A binder for this site on the HTH gntR-type domain-containing protein has to cover a largely helical surface on which small nonpolar patches lie among charged side chains and exposed backbone. Covering the patches also takes water away from their polar neighbours, which then need new partners.

Target sequence: MGPLREQFPPVAISKRAAQVLRAEIAEGVHRPGDRLIEAAVGEELGISRNTVREAFAELEAERLIVRAPHRGVFVAQPGRDDVRDVYALRRVVEVGAVLTGPDTTAVARAREAVEEAVAARARGDMAALGSANNHFHRAVVAMAASSRLDATMEHVLAEMRLLFLSPTTREDFHLGFVDANGAICAALERDRRQEAADLLAAYLDRAERALLDMTG

The starting design is a 63-residue minibinder: MAEVMLIIIERLVKNYEKALEKAKSPEEIEKVVKRYGSLLKSALRPYRLEVEAEERRRRRRRR

Predicted starting complex, target first:
């Protein structure tokens, strides 16, 4: 196949650039407070500075970056109120997907994420463990078979990664949740939806409390 | 959709080649490889998810 001959509209390109940067945040490539440089992003992605600015505007609206006048653009540093707000969203969306989601093929992806977490734990790789946790909860929401919920979850997962990478959060935070993710997955594999929902709700309560205790 | 994300991936590959041509030391080469490997990984995830979502929508519409 030869190279593509036609350019797509700048709006479509800026949305895809935002998706790339959001995925980088969710995977832990950028830490809270890191500076993002428009020229460098544009050079790397092969897009104009105007397109980068449009992508940054989308990420800013999602609270993943902040602009500091005369100082530049920085990856956001979510706080205690953001923890409470994000977990409120997660309780509604994730538990709802478990209880009512029609797409059981997503459960296989949840199992893959649990296996990824087990492997990461075995080798002591905390960054990989954080990524596996995101992949698990993404798969849970995918059960709802809604592209709108999938998109919402991508925003949530990026913000969650920033919360977990906060200097006040223990690096090994996710270690205590691997077995809980496994139990939720096992209940889903047995089509025990109410059991999975109850385990997930308890999981989310425990995780929120732990994060709030760490941030004081 | 998926086609626009493929354009981004192709641009990343082109820019990776250019960055390697400009690298003047083993340290610079390693930095380029590491950075573009990370970027490509991050670009491929949304692409794969979108392709899977499109396939699911096509199957539902044919039922």
């Amino acid at each position: 196949m030869g190279p593509l001959r036609e350019q797509f509209p700048p709006v479509a390109i800026s949305k895809r650039a935002a998706q790339v940067l959001r995925a980088e945040i969710a995977e832990g490539v950028h830490r809270p407070g890191d500076r993002l440089i428009e020229a460098a992003v544009g050079e790397e992605l092969g897009i104009s500075r105007n397109t980068v600015r449009e992508a940054f505007a989308e990420l800013e609206a999602e609270r993943l970056i902040v602009r500091a006048p005369h100082r530049g653009v920085f990856v956001a540093q979510p706080g205690r109120d953001d923890v409470r707000d994000v977990y409120a969203l997660r309780r509604v969306v994730e538990v709802g997907a478990v209880l009512t989601g029609p797409d059981t093929t997503a459960v296989a992806r949840a199992r893959e994420a649990v296996e990824e977490a087990v492997a990461a734990r075995a080798r002591g790789d905390m960054a990989a463990l954080g990524s596996a946790n995101n992949h698990f909860h993404r798969a849970v929401v995918a059960m709802a078979a809604s592209s709108r919920l999938d998109a919402t979850m991508e925003h949530v997962l990026a913000e969650m990664r920033l919360l977990f990478l906060s200097p006040t959060t223990r690096e090994d935070f996710h270690l205590g949740f691997v077995d809980a993710n496994g139990a939720i997955c096992a209940a889903l594999e047995r089509d025990r939806r109410q059991e999975a929902a109850d385990l997930l709700a308890a999981y989310l309560d425990r995780a929120e409390r732990a994060l709030l205790d760490m941030t004081g | 959709m998926a086609e626009v994300m493929l354009i981004i991936i192709e641009r990343l590959v082109k820019n990776y080649e250019k960055a390697l041509e400009k690298a003047k030391s083993p340290e610079e080469i390693e930095k380029v490889v590491k950075r573009y490997g990370s970027l490509l990984k991050s670009a491929l995830r949304p692409y794969r998810l979108e392709v899977e979502a499109e396939e699911r929508r096509r199957r539902r519409r044919r039922r």

All the structures here are computed, and every verdict rests on a prediction about the interface rather than on a measured affinity.

The binder lays two helices against the site. The first runs from target F8 and R16 to the stretch from target E43 to G46. The second starts by target E44 and E24, crosses V20, and reaches E154, D150 and R109. Each mutant is made from, and compared with, the best design so far, which I call the template. Swaps always refer to the binder.

The first mutant, R56V, replaces a second-helix arginine that forms a salt bridge with target D150 but also sits near the positive charge of target R109. It ranks worse than the template, and the model cannot place it reliably. Valine removes the attraction along with the repulsion, so I infer that the bridge is worth more than the nearby charge costs, although valine's low helix propensity may also count.

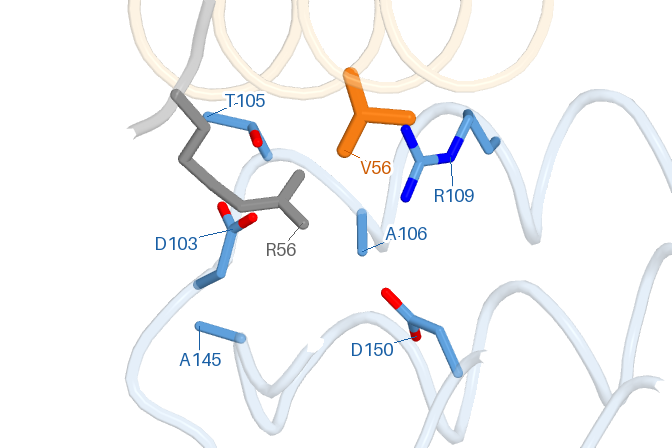
R56V laid onto the template's pose near target R109, A145 and D150, with the old side chain gray, the new one orange and target residues blue. Here and below, any dashes link polar atoms that lie close in one sampled model; the text follows the consensus of the predictions, so the two can differ.

S42N and L49N come together on the second helix, where the serine rests against target A23 and E24 and the leucine against target E154. This pair is expected to reduce affinity sharply. There is no trustworthy pose to inspect, and with both positions now carrying polar amides, this mutant alone cannot apportion the blame.

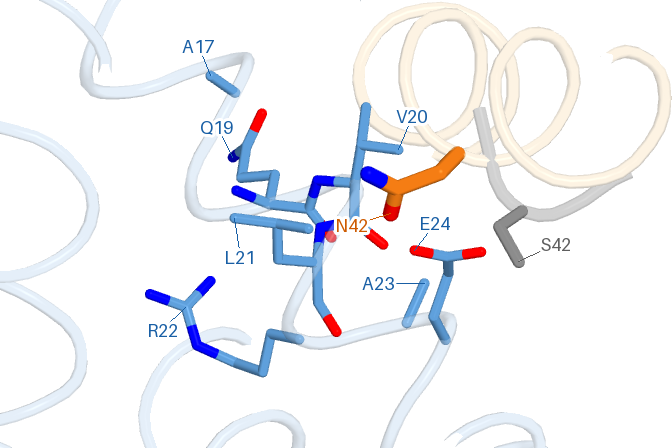
S42N from the double mutant, overlaid on the template's pose beside target V20, A23 and E24.

Next comes S42N by itself, changing only the serine that lies against target A23 and E24. It too ranks far worse and has no dependable placement. This swap is therefore enough to do the damage, which leaves the effect of L49N unknown. Probably the binder and target helices approach too closely here to accommodate an asparagine.

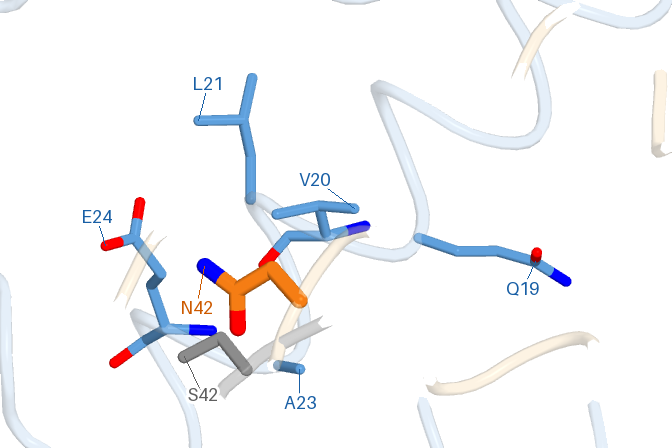
S42N alone, superimposed on the template's pose with target Q19, V20, A23 and E24.

M1E with I8Y alters two residues at the margin of contact: the binder's first residue grazes target R16, and its I8, in the first helix, lightly brushes target I13, R16, V20 and I47. The combination is predicted to be very harmful, and the docking becomes uncertain. A tyrosine ring may be too bulky for that surrounded position, but I cannot separate its effect from the new glutamate's.

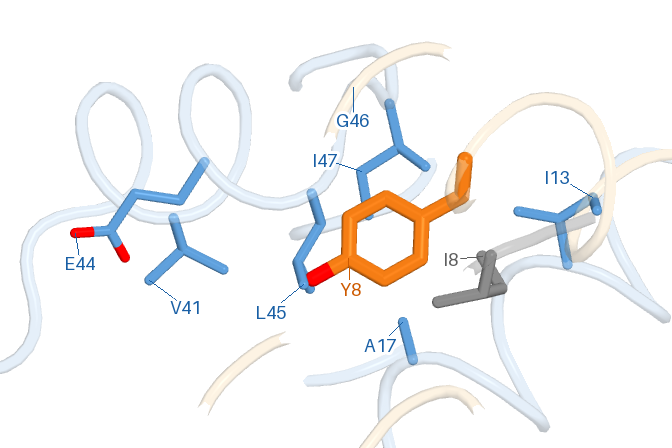
I8Y placed on the template's pose among target I13, A17, L45 and I47.

Another mutant combines N15H and R56N. Binder N15 hydrogen-bonds to the backbone of target E43 and E44, while R56 supplies the bridge to target D150. The mutant ranks worse, with no pose firm enough to read. Histidine may not reproduce the amide's bonding geometry, and asparagine has neither the reach nor the charge of arginine; either could explain the result.

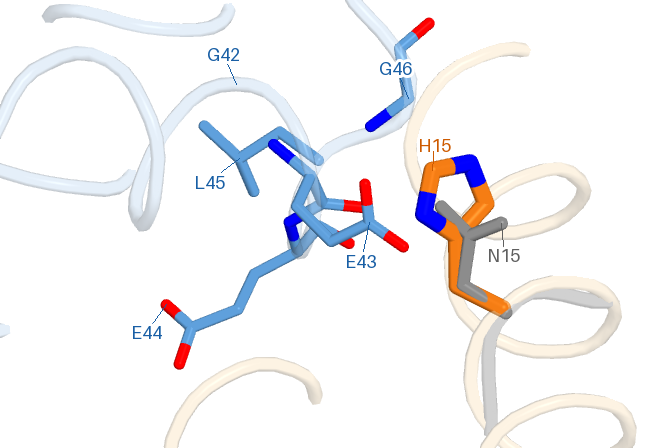
N15H set onto the template's pose next to target E43, E44 and L45.

L39M exchanges a second-helix leucine that leans on target E44 for methionine. Conservative as it looks, the swap is expected to reduce affinity greatly. The model offers no credible arrangement, so contacts cannot explain the loss. My guess is that this spot suits the compact, branched shape of leucine better than a longer, more flexible chain.

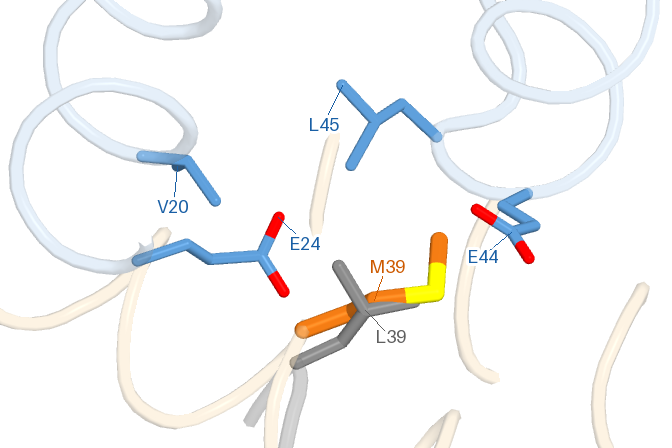
L39M overlaid on the template's pose, with target V20, E24, E44 and L45.

L49M makes the same exchange farther along the helix, at the leucine touching target E154. This one is predicted to be helpful and becomes the template. The methionine lies against both D150 and E154 of the target, and binder R45 picks up a salt bridge to E154. The longer chain plausibly spans the carbon portions of both acidic residues. Evidently the worth of a substitution depends on its surroundings.

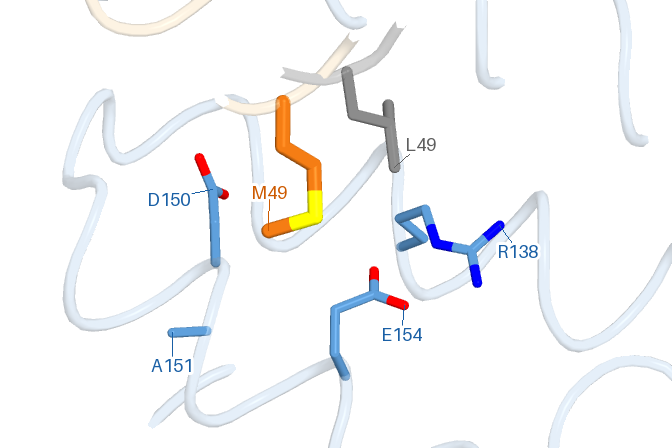
L49M with target R138, D150, A151 and E154.

On that background come M1G and R45Q. Binder M1 hydrogen-bonds through its backbone to target R16, while R45 pairs with target E154 but presses against the like-charged target R138. The mutant ranks better, and both swaps are kept. Glycine retains the backbone bond and glutamine still contacts R138, though the E154 salt bridge goes, as does the contact of binder A43 with target V20. Relief of repulsion between the arginines is an appealing explanation, but neither swap is tested alone.

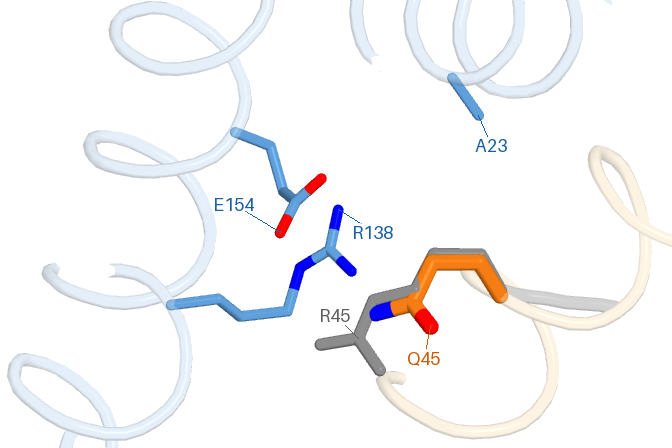
R45Q with target A23, R138 and E154.

P46V replaces a proline within the second helix that sits against target Q19. The swap is expected to enhance affinity and is carried forward. Valine touches target V20 as well as Q19. Elsewhere, binder Y36, L39 and E50 gain packing against target E44, E24 and R16 respectively, while binder S42 leaves E24. Valine restores the backbone NH that proline lacks, so the helix may seat itself better in addition to covering more nonpolar surface.

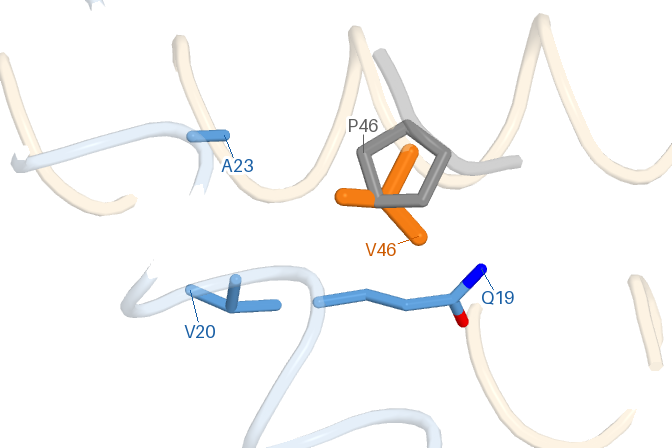
P46V with target Q19, V20 and A23.

I7A and R11N shorten two side chains on the first helix. The isoleucine contacts target L4 and F8, and the arginine lies on target G46 and hydrogen-bonds to its backbone. Together they rank better, and both enter the template. Alanine still meets F8, though no longer L4, and asparagine preserves both interactions with G46; a hydrogen bond from binder E50 to target Q19 disappears. These contacts do not really explain the gain. A shorter donor may be cheaper to hold in place, but the credit belongs to the pair.

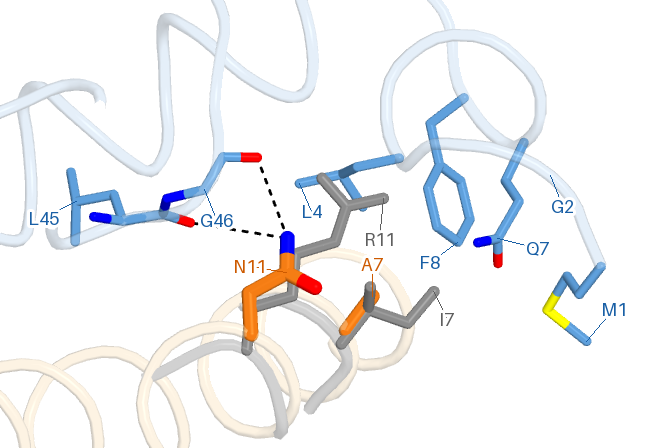
R11N and I7A with target L4, F8, L45 and G46.

R35A trims a second-helix arginine that forms salt bridges with target E24 and E44 and also lies along E44. The prediction is that this is severely harmful. Alanine finds no lasting contact and the binder shifts, with its I8 losing target R16 and its Q45 losing the hydrogen bonds that it makes in the template to target R138 and E154. Losses that far away suggest that this arginine, held between two carboxylates, positions the whole binder.

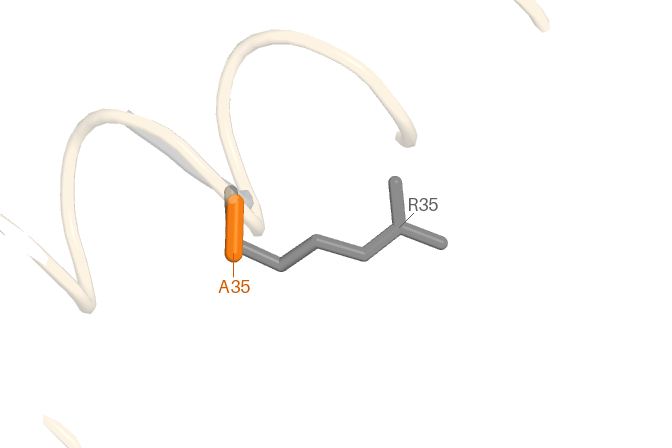
R35A, with the template binder laid onto the mutant's pose and no target residue near enough to draw.

V4W puts tryptophan in place of a first-helix valine nestled among target F8, A12, I13 and R16. It is expected to reduce affinity. The ring reaches target P9 but gives up I13, and on the other helix binder Q45 loses its bond to target E154 and M49 its contact with target D150. The hollow seems sized for a small side chain, and a large one may nudge the rest of the binder out of place.

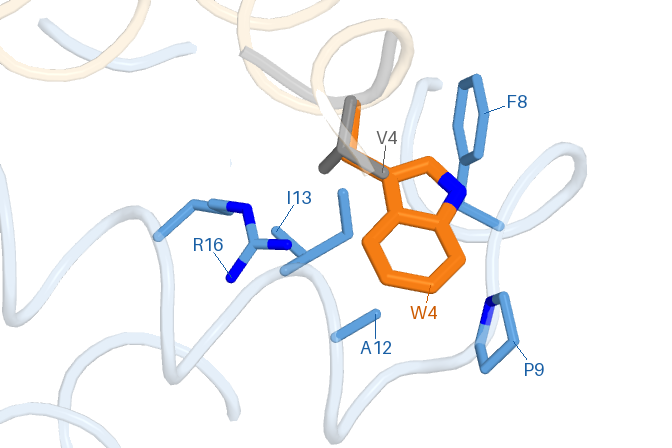
V4W with target F8, P9, A12, I13 and R16.

E50L changes a second-helix glutamate that both rests on target R16 and pairs with its charge. The ranking is essentially unchanged, so the template keeps glutamate. Leucine maintains the packing without the salt bridge, while binder Q45 loses its bonds to target R138 and E154, and M49 slips off target D150. Packing may matter more than charge at this position. Since those secondary losses are tolerated here, they are unlikely by themselves to explain the results for R35A and V4W.

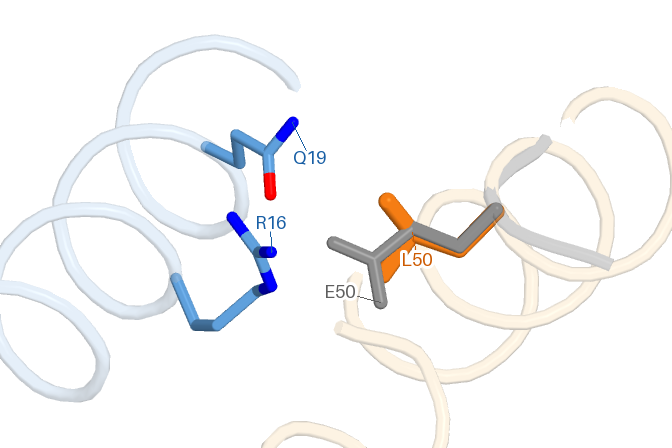
E50L with target R16 and Q19.

Y36K and R56N act at opposite ends of the second helix's contact face. The tyrosine touches target E44, and the arginine lies on target A145 while bridging to D150. This mutant ranks far worse. Lysine only skims E44 despite its complementary charge, and asparagine holds no consistent contact. Binder S38 also loses a hydrogen bond to target E24, although binder L39 gains target L45. The result fits the other setbacks at position 56, but losing the aromatic ring may contribute as well.

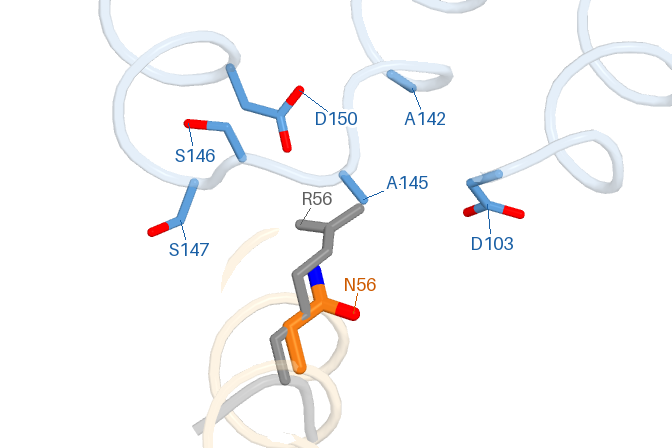
R56N with target A142, A145, S146, S147 and D150.

G1M with L12A restores methionine where glycine bonds through its backbone to target R16, and shortens the first-helix leucine that meets target L45. The pair is predicted to be harmless but brings no advantage, and the template stands. Methionine only brushes target F8 and R16, and alanine scarcely reaches target E44 and L45. Binder L39 moves from target E24 to L45 and binder S42 regains E24, while the hydrogen bonds from binder N15 to target E44 and from binder S38 to target E24 are lost. L39 may be compensating for the missing leucine.

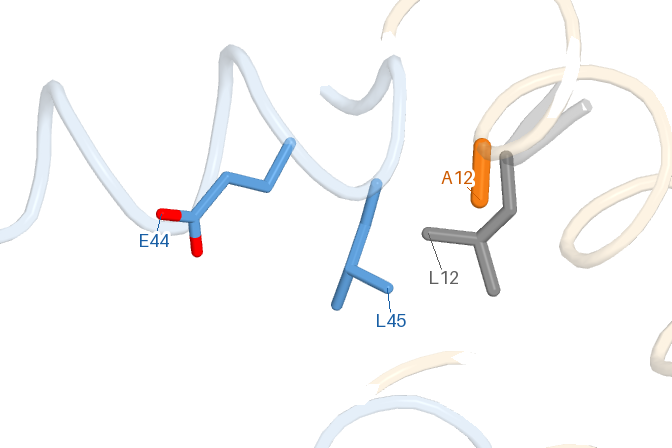
L12A with target E44 and L45.

The best design overall is thus the template carrying M1G, I7A, R11N, R45Q, P46V and L49M. It ranks far better than the start, and its interface is predicted with confidence.

Final sequence: GAEVMLAIIENLVKNYEKALEKAKSPEEIEKVVKRYGSLLKSALQVYRMEVEAEERRRRRRRR

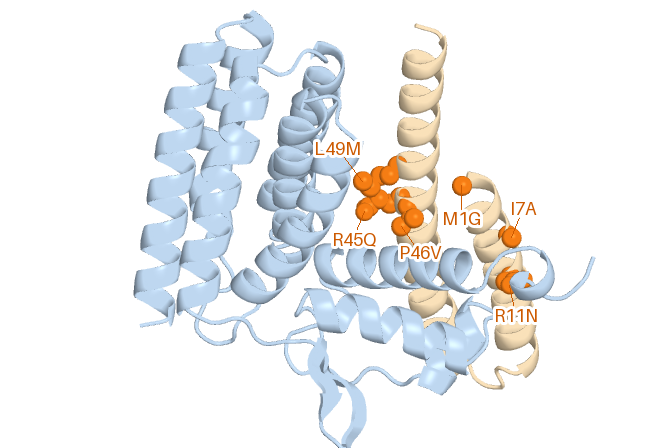
The whole final complex, with the target pale blue, the binder pale orange and the side chains that differ from the start as orange spheres.

What the predictions favor against this target is a binder with arginines at 35, between target E24 and E44, and at 56, facing target D150. Between them they prefer closely fitted side chains: leucine at 39, a small serine at 42, valine rather than proline at 46 over target Q19 and V20, and methionine at 49 across target D150 and E154. On the first helix they favor a compact valine at 4. With evidence only from paired swaps, they also support asparagines at 11 and 15 against the target backbone from E43 to G46, alanine at 7, and a neutral glutamine at 45 beside target R138. Binder positions 1, 12 and 50 appear more forgiving. The changes they disfavor are removing either of the arginines at 35 and 56, putting methionine at 39 or asparagine at 42, and introducing a large aromatic ring at 4 or, less certainly, at 8.